The target was the inner membrane protein YjjP from Gammaproteobacteria.

Target sequence: MMMEQAYQRGVTRACVQTALLLLQHGAESTVVVQMAQRLGIALGVESVECALTANAVVITTLSNQHCITTVRKIPIKASICKW

Starting antibody Fv, with VH and VL each numbered sequentially: VH: EVQLVESGGGLVQPGGSLRLSCAASEFTLDGLVLSWVRQAPGKGLEWVSVIIFDEEIDYADSVKGRFTISRDSSKNTLYLQMNSLRAEDTAVYYCARHGYFAALAYWGQGTLVTVSS VL: DIQMTQPPSPLFASVGDRVTITCRASQSISNSLAWYQQKPGKAPKLLIYKASNLLSGVPSRFSGSGSETEFTLTISSLQPDDFATYYCQQYSETTITFGQGTKVEIK

In silico complex, binder last:
């Protein structure tokens, strides 16, 4: 199994999880995007694109010409608790 | 800065079992790529096992069928269950986290396992 | 599995020397190669990833080069802190393998 792709998948999931935790704690969408991007770069991927919608987080990482995308729903309880 | 702490090493007879633990102090181990690496006294490094997303797992041939890697996210702990231990399993066992495009970026201090009669 | 071969140990050198350590892979690993430094009683420390990328905080006298099957770690001017054992490691496949190590000792 190709290790670099497995690692990149792990980074992408870590970025999504971080974005969800920041949203749970009421972070502004700009901060959520910036922190997810900084995490992915710090973990070694070339770039991170993060899109926040009303009900989902979409993160794509790029490394060695390979893109990996993860989409997660934003839990309703987390949003309600912070608003 | 990452702090990984291994525990559970000790003296065990051939054929015995041990379970090693690895705890992280600064971040969760969930969703990361983690390995066990061992080093026999006076010898080089030997990769033992990797766990990827708690679902993708691989083992060195020398331990396959005897060792089991696992993670408990509720306790933020990585485990290595070692069964049917042999003298050649005697080593310092390191827990390591992959980073920087899957290189082993963060290492614990190691825990010594001695398999001897 | 991919076999990683390093030159026989030890390699004797003096402070100020240019030290070169080689590593050969049994098949192409592109640039999926890391270099580690280990001192007695300590865990290994990552120096270089992707064959040539120096980790932050690692002295600039360390450099890495090579691709495919032949790789080199270079210390441009050996310092007292650099007497240690150096390992190469491939991470092209999930069946990870290390070289046997090259110990740099005082001449």
């Amino acid at each position: 199994m190709m290790m670099e792709q497995a690692y990149q998948r792990g980074v992408t999931r870590a970025c999504v999880q971080t974005a969800l935790l920041l949203l749970q704690h009421g972070a502004e969408s700009t901060v959520v995007v910036q922190m997810a991007q900084r995490l992915g770069i710090a973990l070694g991927v070339e770039s991170v694109e993060c899109a926040l919608t009303a009900n989902a987080v979409v993160i794509t990482t790029l490394s060695n010409q390979h893109c990996i995308t993860t989409v997660r729903k934003i839990p309703i309880k987390a949003s309600i608790c912070k608003w | 800065e990452v702090q990984l702490v291994e525990s559970g090493g000790g003296l065990v007879q051939p054929g015995g079992s041990l379970r090693l633990s690895c705890a992280a102090s600064e971040f969760t181990l969930d969703g990361l790529v983690l390995s066990w690496v061992r080093q026999a006294p006076g010898k080089g490094l030997e990769w033992v096992s990797v766990i990827i997303f708690d679902e993708e797992i691989d083992y060195a041939d020398s331990v396959k069928g005897r060792f089991t890697i696992s993670r408990d996210s509720s306790k933020n702990t990585l485990y290595l269950q070692m069964n049917s231990l042999r003298a050649e399993d005697t080593a310092v066992y390191y827990c390591a986290r992959h980073g920087y495009f899957a290189a082993l970026a963060y290492w614990g201090q190691g825990t010594l396992v001695t398999v001897s009669s | 599995d991919i076999q990683m071969t390093q030159p026989p140990s030890p390699l004797f050198a003096s402070v100020g020397d240019r030290v070169t350590i080689t590593c050969r892979a049994s098949q192409s690993i592109s640039n999926s190669l890391a270099w580690y430094q280990q001192k007695p009683g300590k865990a290994p420390k990552l120096l270089i990833y992707k064959a040539s990328n120096l980790l932050s905080g690692v002295p600039s006298r360390f450099s890495g080069s090579g691709s495919e099957t032949e790789f080199t770690l270079t210390i441009s001017s050996l310092q007292p802190d650099d007497f240690a054992t150096y390992y190469c490691q491939q991470y092209s496949e999930t069946t990870i393998t290390f070289g046997q190590g090259t110990k740099v000792e005082i001449k």

All structures and changes in binding described here were predicted by computer, and none was measured experimentally.

## Mutant 1: CDR-H2, H3 and L3

VH I52L/F101W with VL T94L underperformed the starting design, the initial baseline, in silico. VH I52 had rested against target A6, and VH F101 had grazed target N64. VL T94 had packed against target M1 and M3 and formed a backbone hydrogen bond with M1. The mutant could not be placed reliably on the target, so no single substitution could be blamed.

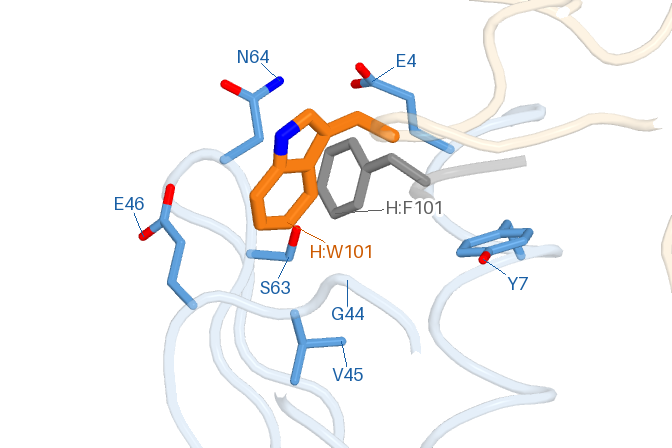
VH F101W near target Y7, V45 and N64, with the old side chain in gray, the new one in orange and target residues in blue. Only one of the repeated predictions is pictured each time, with dashes for its possible hydrogen bonds; the text counts only contacts that most of the models share.

## Mutant 2: CDR-L3

VL T94P was predicted to be strongly deleterious, and no dependable binding mode emerged. Proline lacks an amide hydrogen and restricts the backbone, so it may have disrupted the main-chain pairing with target M1, as well as the threonine's packing against target M1 and M3.

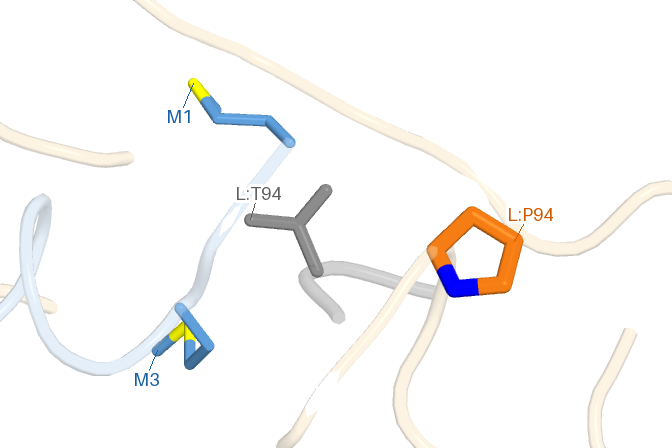
VL T94P, overlaid on the baseline pose, beside target M1 and M3.

## Mutant 3: CDR-H2, H3 and L3

VH F53Y/A102L with VL S92L was expected to be a weaker binder. In the baseline, VH F53 lay over target G10, VH A102 touched target M3, and VL S92 made a backbone hydrogen bond with that methionine. Crowding around target M3 was conceivable, but the mutant's position was too uncertain to tell.

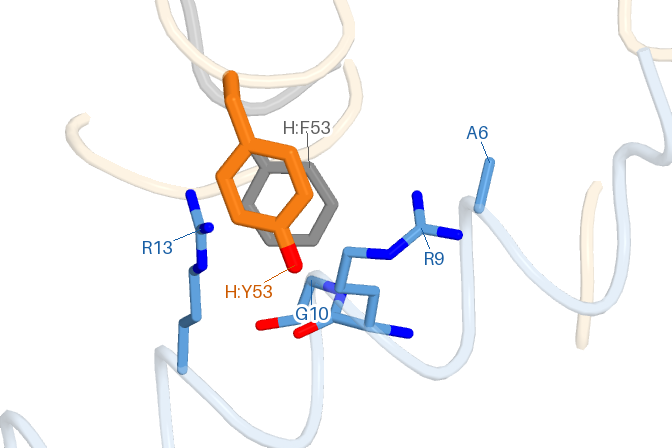
VH F53Y, superimposed on the baseline pose, with target A6, R9, G10 and R13.

## Mutant 4: CDR-H2

VH F53S was predicted to be neutral. The serine gave up the ring's contact with target G10 and only brushed target R13, while VH F101 gained packing against target G44 and V45. That gain may have offset the loss, and the ring appeared dispensable in this background.

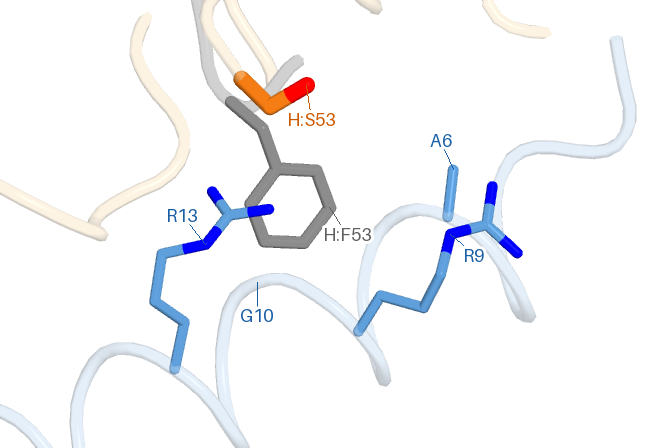
VH F53S alongside target G10 and R13.

## Mutant 5: CDR-H2

VH F53D performed about as well as the baseline in silico. The aspartate traded packing on target G10 for a salt bridge with target R13, and VH F101 again met target G44 and V45. An acid suited the arginine chemically but offered no evident advantage over serine or phenylalanine, so the starting design was kept.

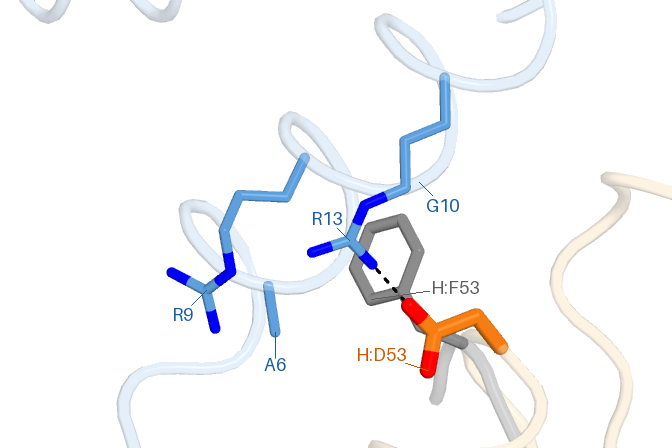
VH F53D with target R9, G10 and R13.

## Mutant 6: CDR-H2 and H3

The predicted effect of VH F53N/H98M/F101L was negative. VH H98 and F101 had made only glancing contact with target M3 and N64, respectively, and the mutant had no well-defined pose. Since VH position 53 had already tolerated small polar residues, suspicion fell on the CDR-H3 substitutions, although neither was tested alone.

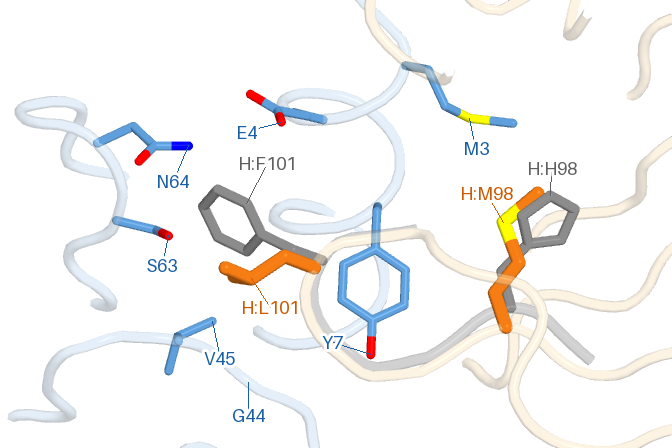
VH H98M/F101L near target M3, Y7 and N64.

## Mutant 7: CDR-H1, H3 and L1

VH L32T/R97M with VL S32W was less likely to bind, by the model. Neither VH residue had touched the target consistently, and VL S32 had only skimmed target E4. With no trustworthy complex for the mutant, the contacts left the decline unexplained.

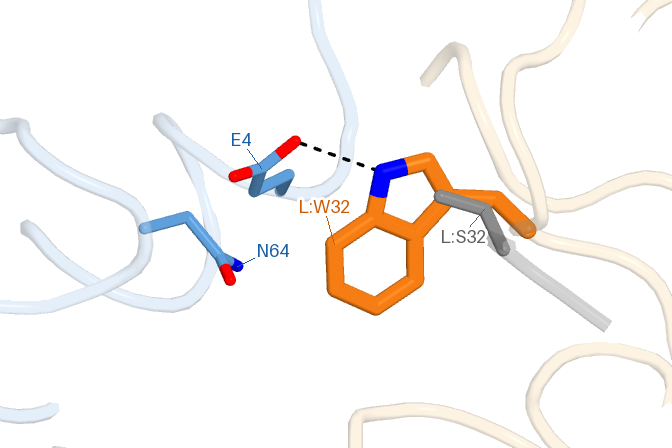
VL S32W beside target E4 and N64.

## Mutant 8: CDR-H1

VH L32I outperformed the baseline in silico by a wide margin and replaced it. The leucine had made no stable contact, whereas the isoleucine packed against target Y7, G10, V11 and L43. In CDR-H2, F53 gained contact with target Q17, and D54 and E56 formed salt bridges with target R13.

Because the two side chains are isomers, shape was the likely cause. Isoleucine branches closer to the backbone and appeared to fit the nonpolar hollow left by target G10, which may also have seated CDR-H2 against the helix.

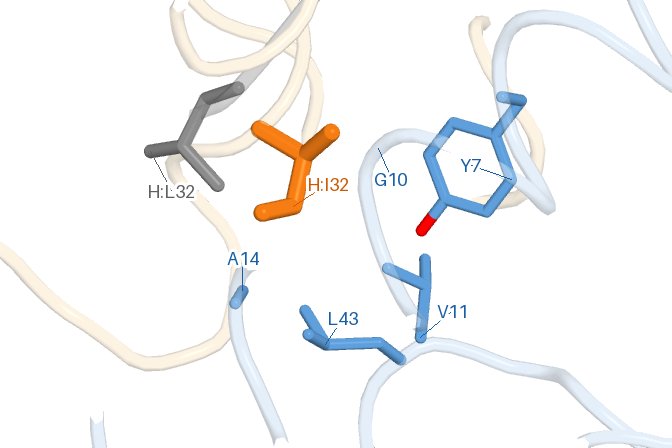
VH L32I among target Y7, G10, V11, A14 and L43.

## Mutant 9: CDR-H1 and H2

VH I32T/F53I/E56T was expected to be a much weaker binder, and its orientation was unresolved. VH I32 had filled the nonpolar patch, and VH F53 had stretched across target G10, R13, A14 and Q17. VH E56 had paired with target R9 and R13. Losing hydrophobic surface and a complementary charge together probably explained the decline.

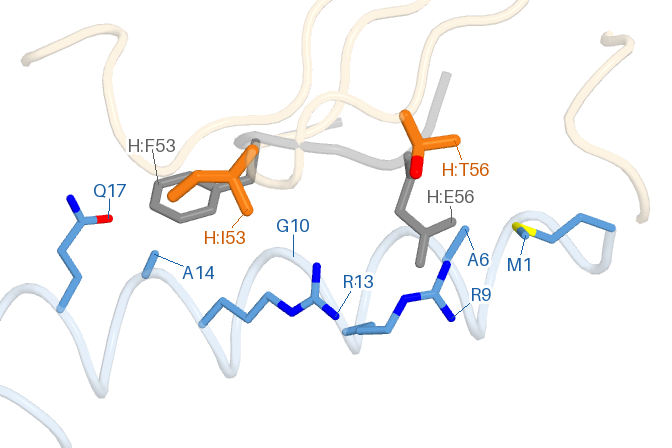
VH F53I/E56T with target R9, G10, R13, A14 and Q17.

## Mutant 10: CDR-H1 and H2

VH D30F/D54E/E56D underperformed in silico. VH position 30 made no lasting contact with either side chain. VH E54 lost the aspartate's salt bridge with target R13, and VH D56 paired with target R9 but not R13. The pose shifted, separating VH I32 from target Y7, and VH F53 from target R13 and Q17, although F53 gained target V11. Preserving the CDR-H2 charges was thus not enough to preserve their pairing.

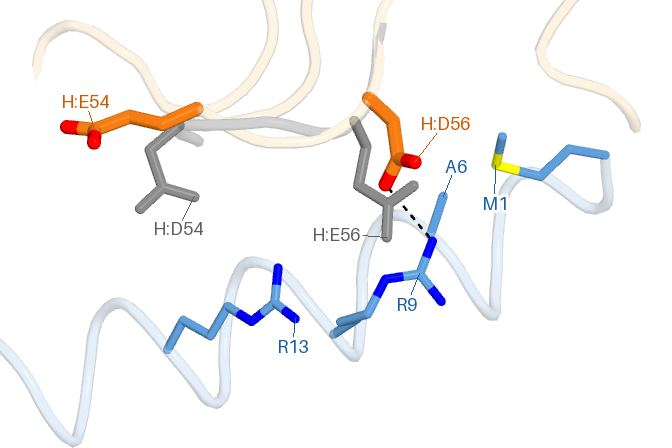
VH D54E/E56D near target M1, R9 and R13.

## Mutant 11: CDR-H2

On its own, VH E56D was predicted to be beneficial, and it was carried into the baseline alongside VH L32I. The aspartate kept the salt bridges with target R9 and R13 and the packing on target M1 and A6, losing only packing against R9. No new contact explained the gain, though a shorter acid may pay less to be held in place. The result pointed to VH D30F, D54E or their interplay with E56D as the previous mutant's problem.

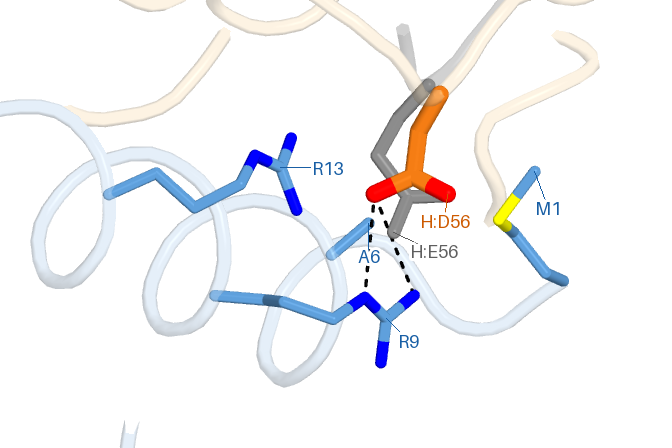
VH E56D with target M1, A6, R9 and R13.

## Mutant 12: CDR-H2 and L3

VH E55Q/D56W with VL S92W had a strongly negative predicted effect and yielded no credible complex. VH E55 had formed a salt bridge with target R13, and VH D56 with both R9 and R13. VL S92 had bonded to the backbone of target M3. Removing two acids facing arginines was a plausible cause, although the bulky tryptophans could also have interfered.

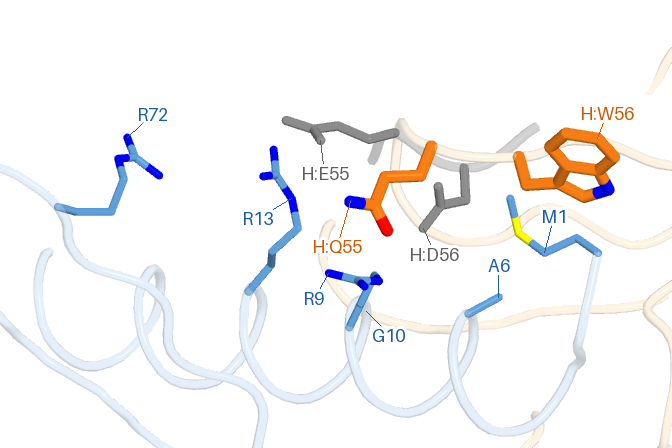
VH E55Q/D56W beside target R9 and R13.

## Mutant 13: CDR-H2 and H3

By the model, VH I52T/D54N/H98Y was far less likely to bind, and it found no convincing position. VH I52 had packed against target M3 and A6, with a backbone hydrogen bond to target R13. VH D54 had paired with that arginine, and VH H98 had packed against and hydrogen-bonded to target Y7. Reduced nonpolar packing and the lost charge may both have contributed.

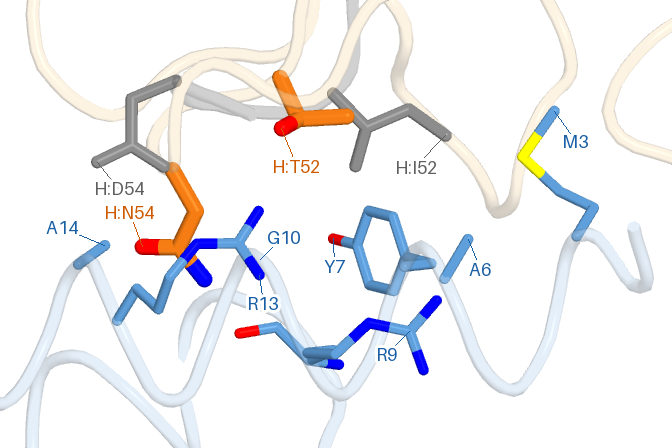
VH I52T/D54N, laid over the baseline pose, with target M3, A6 and R13.

## Mutant 14: CDR-H1 and H3

VH L34Q/H98F/Y100A was expected to be a stronger binder and became the baseline. VH F98 exchanged the histidine's hydrogen bond and packing with target Y7 for packing against target M3. VH V33 also reached that methionine, while VH A102 and VL I96 lost it. VH positions 34 and 100 had no persistent target contact before or after. A nonpolar ring suits methionine, but the gain could not be assigned to VH H98F alone.

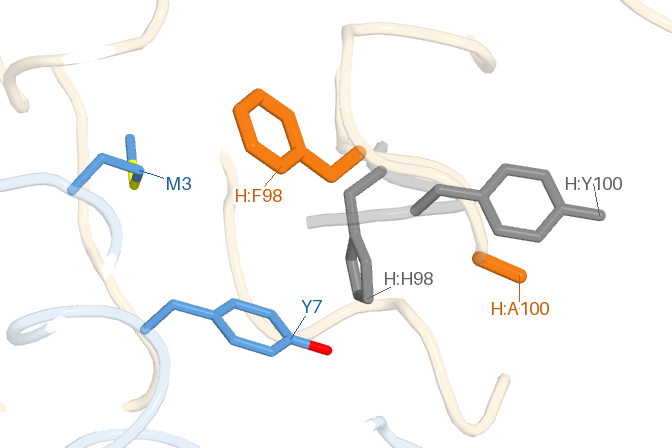
VH H98F/Y100A with target M3 and Y7.

## Mutant 15: CDR-H1

VH I32Y was predicted to be deleterious. The tyrosine retained target L43 but lost Y7, G10 and V11. VH I52 and F53 gained contact with target Y7, and F53 with target V11. However, VH F53 left target R13 and Q17, and the salt bridge from VH D54 to R13 broke. The ring was presumably too large for the hollow and displaced CDR-H2.

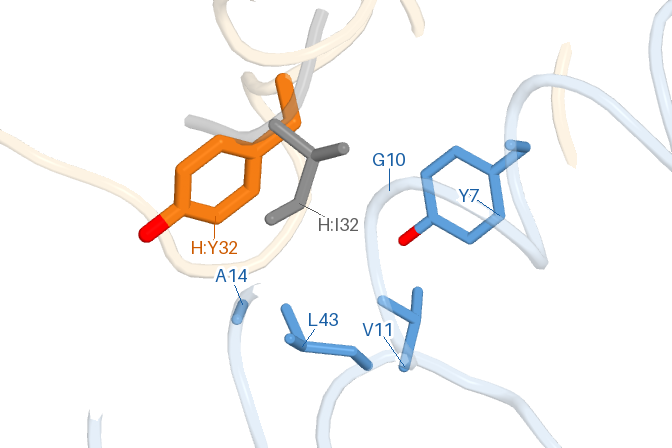
VH I32Y among target Y7, G10, V11 and L43.

## Mutant 16: CDR-H2 and L3

VH F53Y/E55L with VL S92Y was predicted to be neutral and was not retained. VH Y53 still covered target G10, R13 and A14 but lost Q17. VH L55 replaced a salt bridge with packing against target R9 and R13, whose long side chains offer nonpolar surface. VL Y92 kept the backbone bond to target M3 and added contact with target M2. These gains and losses may have cancelled.

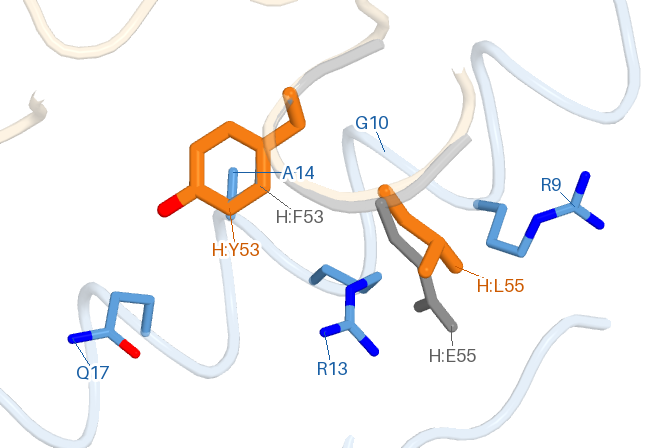
VH F53Y/E55L with target R9, G10, R13, A14 and Q17.

## What the predictions favored

The best design was mutant 14, which carried VH L32I/L34Q/E56D/H98F/Y100A. It far outperformed the starting design in silico, and its interface was modelled with confidence.

Final sequence: VH: EVQLVESGGGLVQPGGSLRLSCAASEFTLDGIVQSWVRQAPGKGLEWVSVIIFDEDIDYADSVKGRFTISRDSSKNTLYLQMNSLRAEDTAVYYCARFGAFAALAYWGQGTLVTVSS VL: DIQMTQPPSPLFASVGDRVTITCRASQSISNSLAWYQQKPGKAPKLLIYKASNLLSGVPSRFSGSGSETEFTLTISSLQPDDFATYYCQQYSETTITFGQGTKVEIK

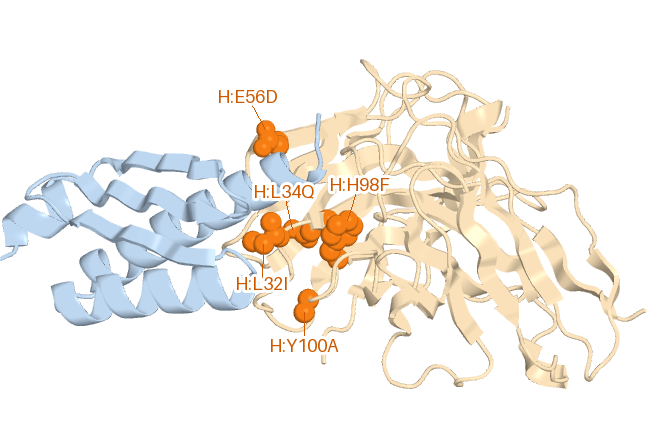
The final complex, with the target in pale blue, the binder in pale orange and side chains that differ from the start as orange spheres.

The predictions favored a compact hydrophobic side chain against target Y7, G10, V11 and L43. Isoleucine at VH position 32 served better than leucine or tyrosine, and threonine appeared there only in underperforming combinations. Nearby, VH L29 packed against target L39, and VH F53 lay along the helix from target G10 to Q17, at a position that had been tolerant in the starting design.

Target R9 and R13 called for acids of suitable reach. In the final design, VH D54 and E55 paired with R13, and VH D56 with R9. Aspartate was preferred over glutamate at position 56, while the acid at position 55 was replaceable in one combination.

At the target's N-terminus, the predictions favored nonpolar packing around M3, supplied by VH V33, I52 and F98, together with backbone hydrogen bonds from VL S92 to target M3 and from VL T94 to target M1. They argued against proline at VL position 94, a bulky ring at VH position 32 and, less certainly, removal of the acids at VH positions 54 and 56.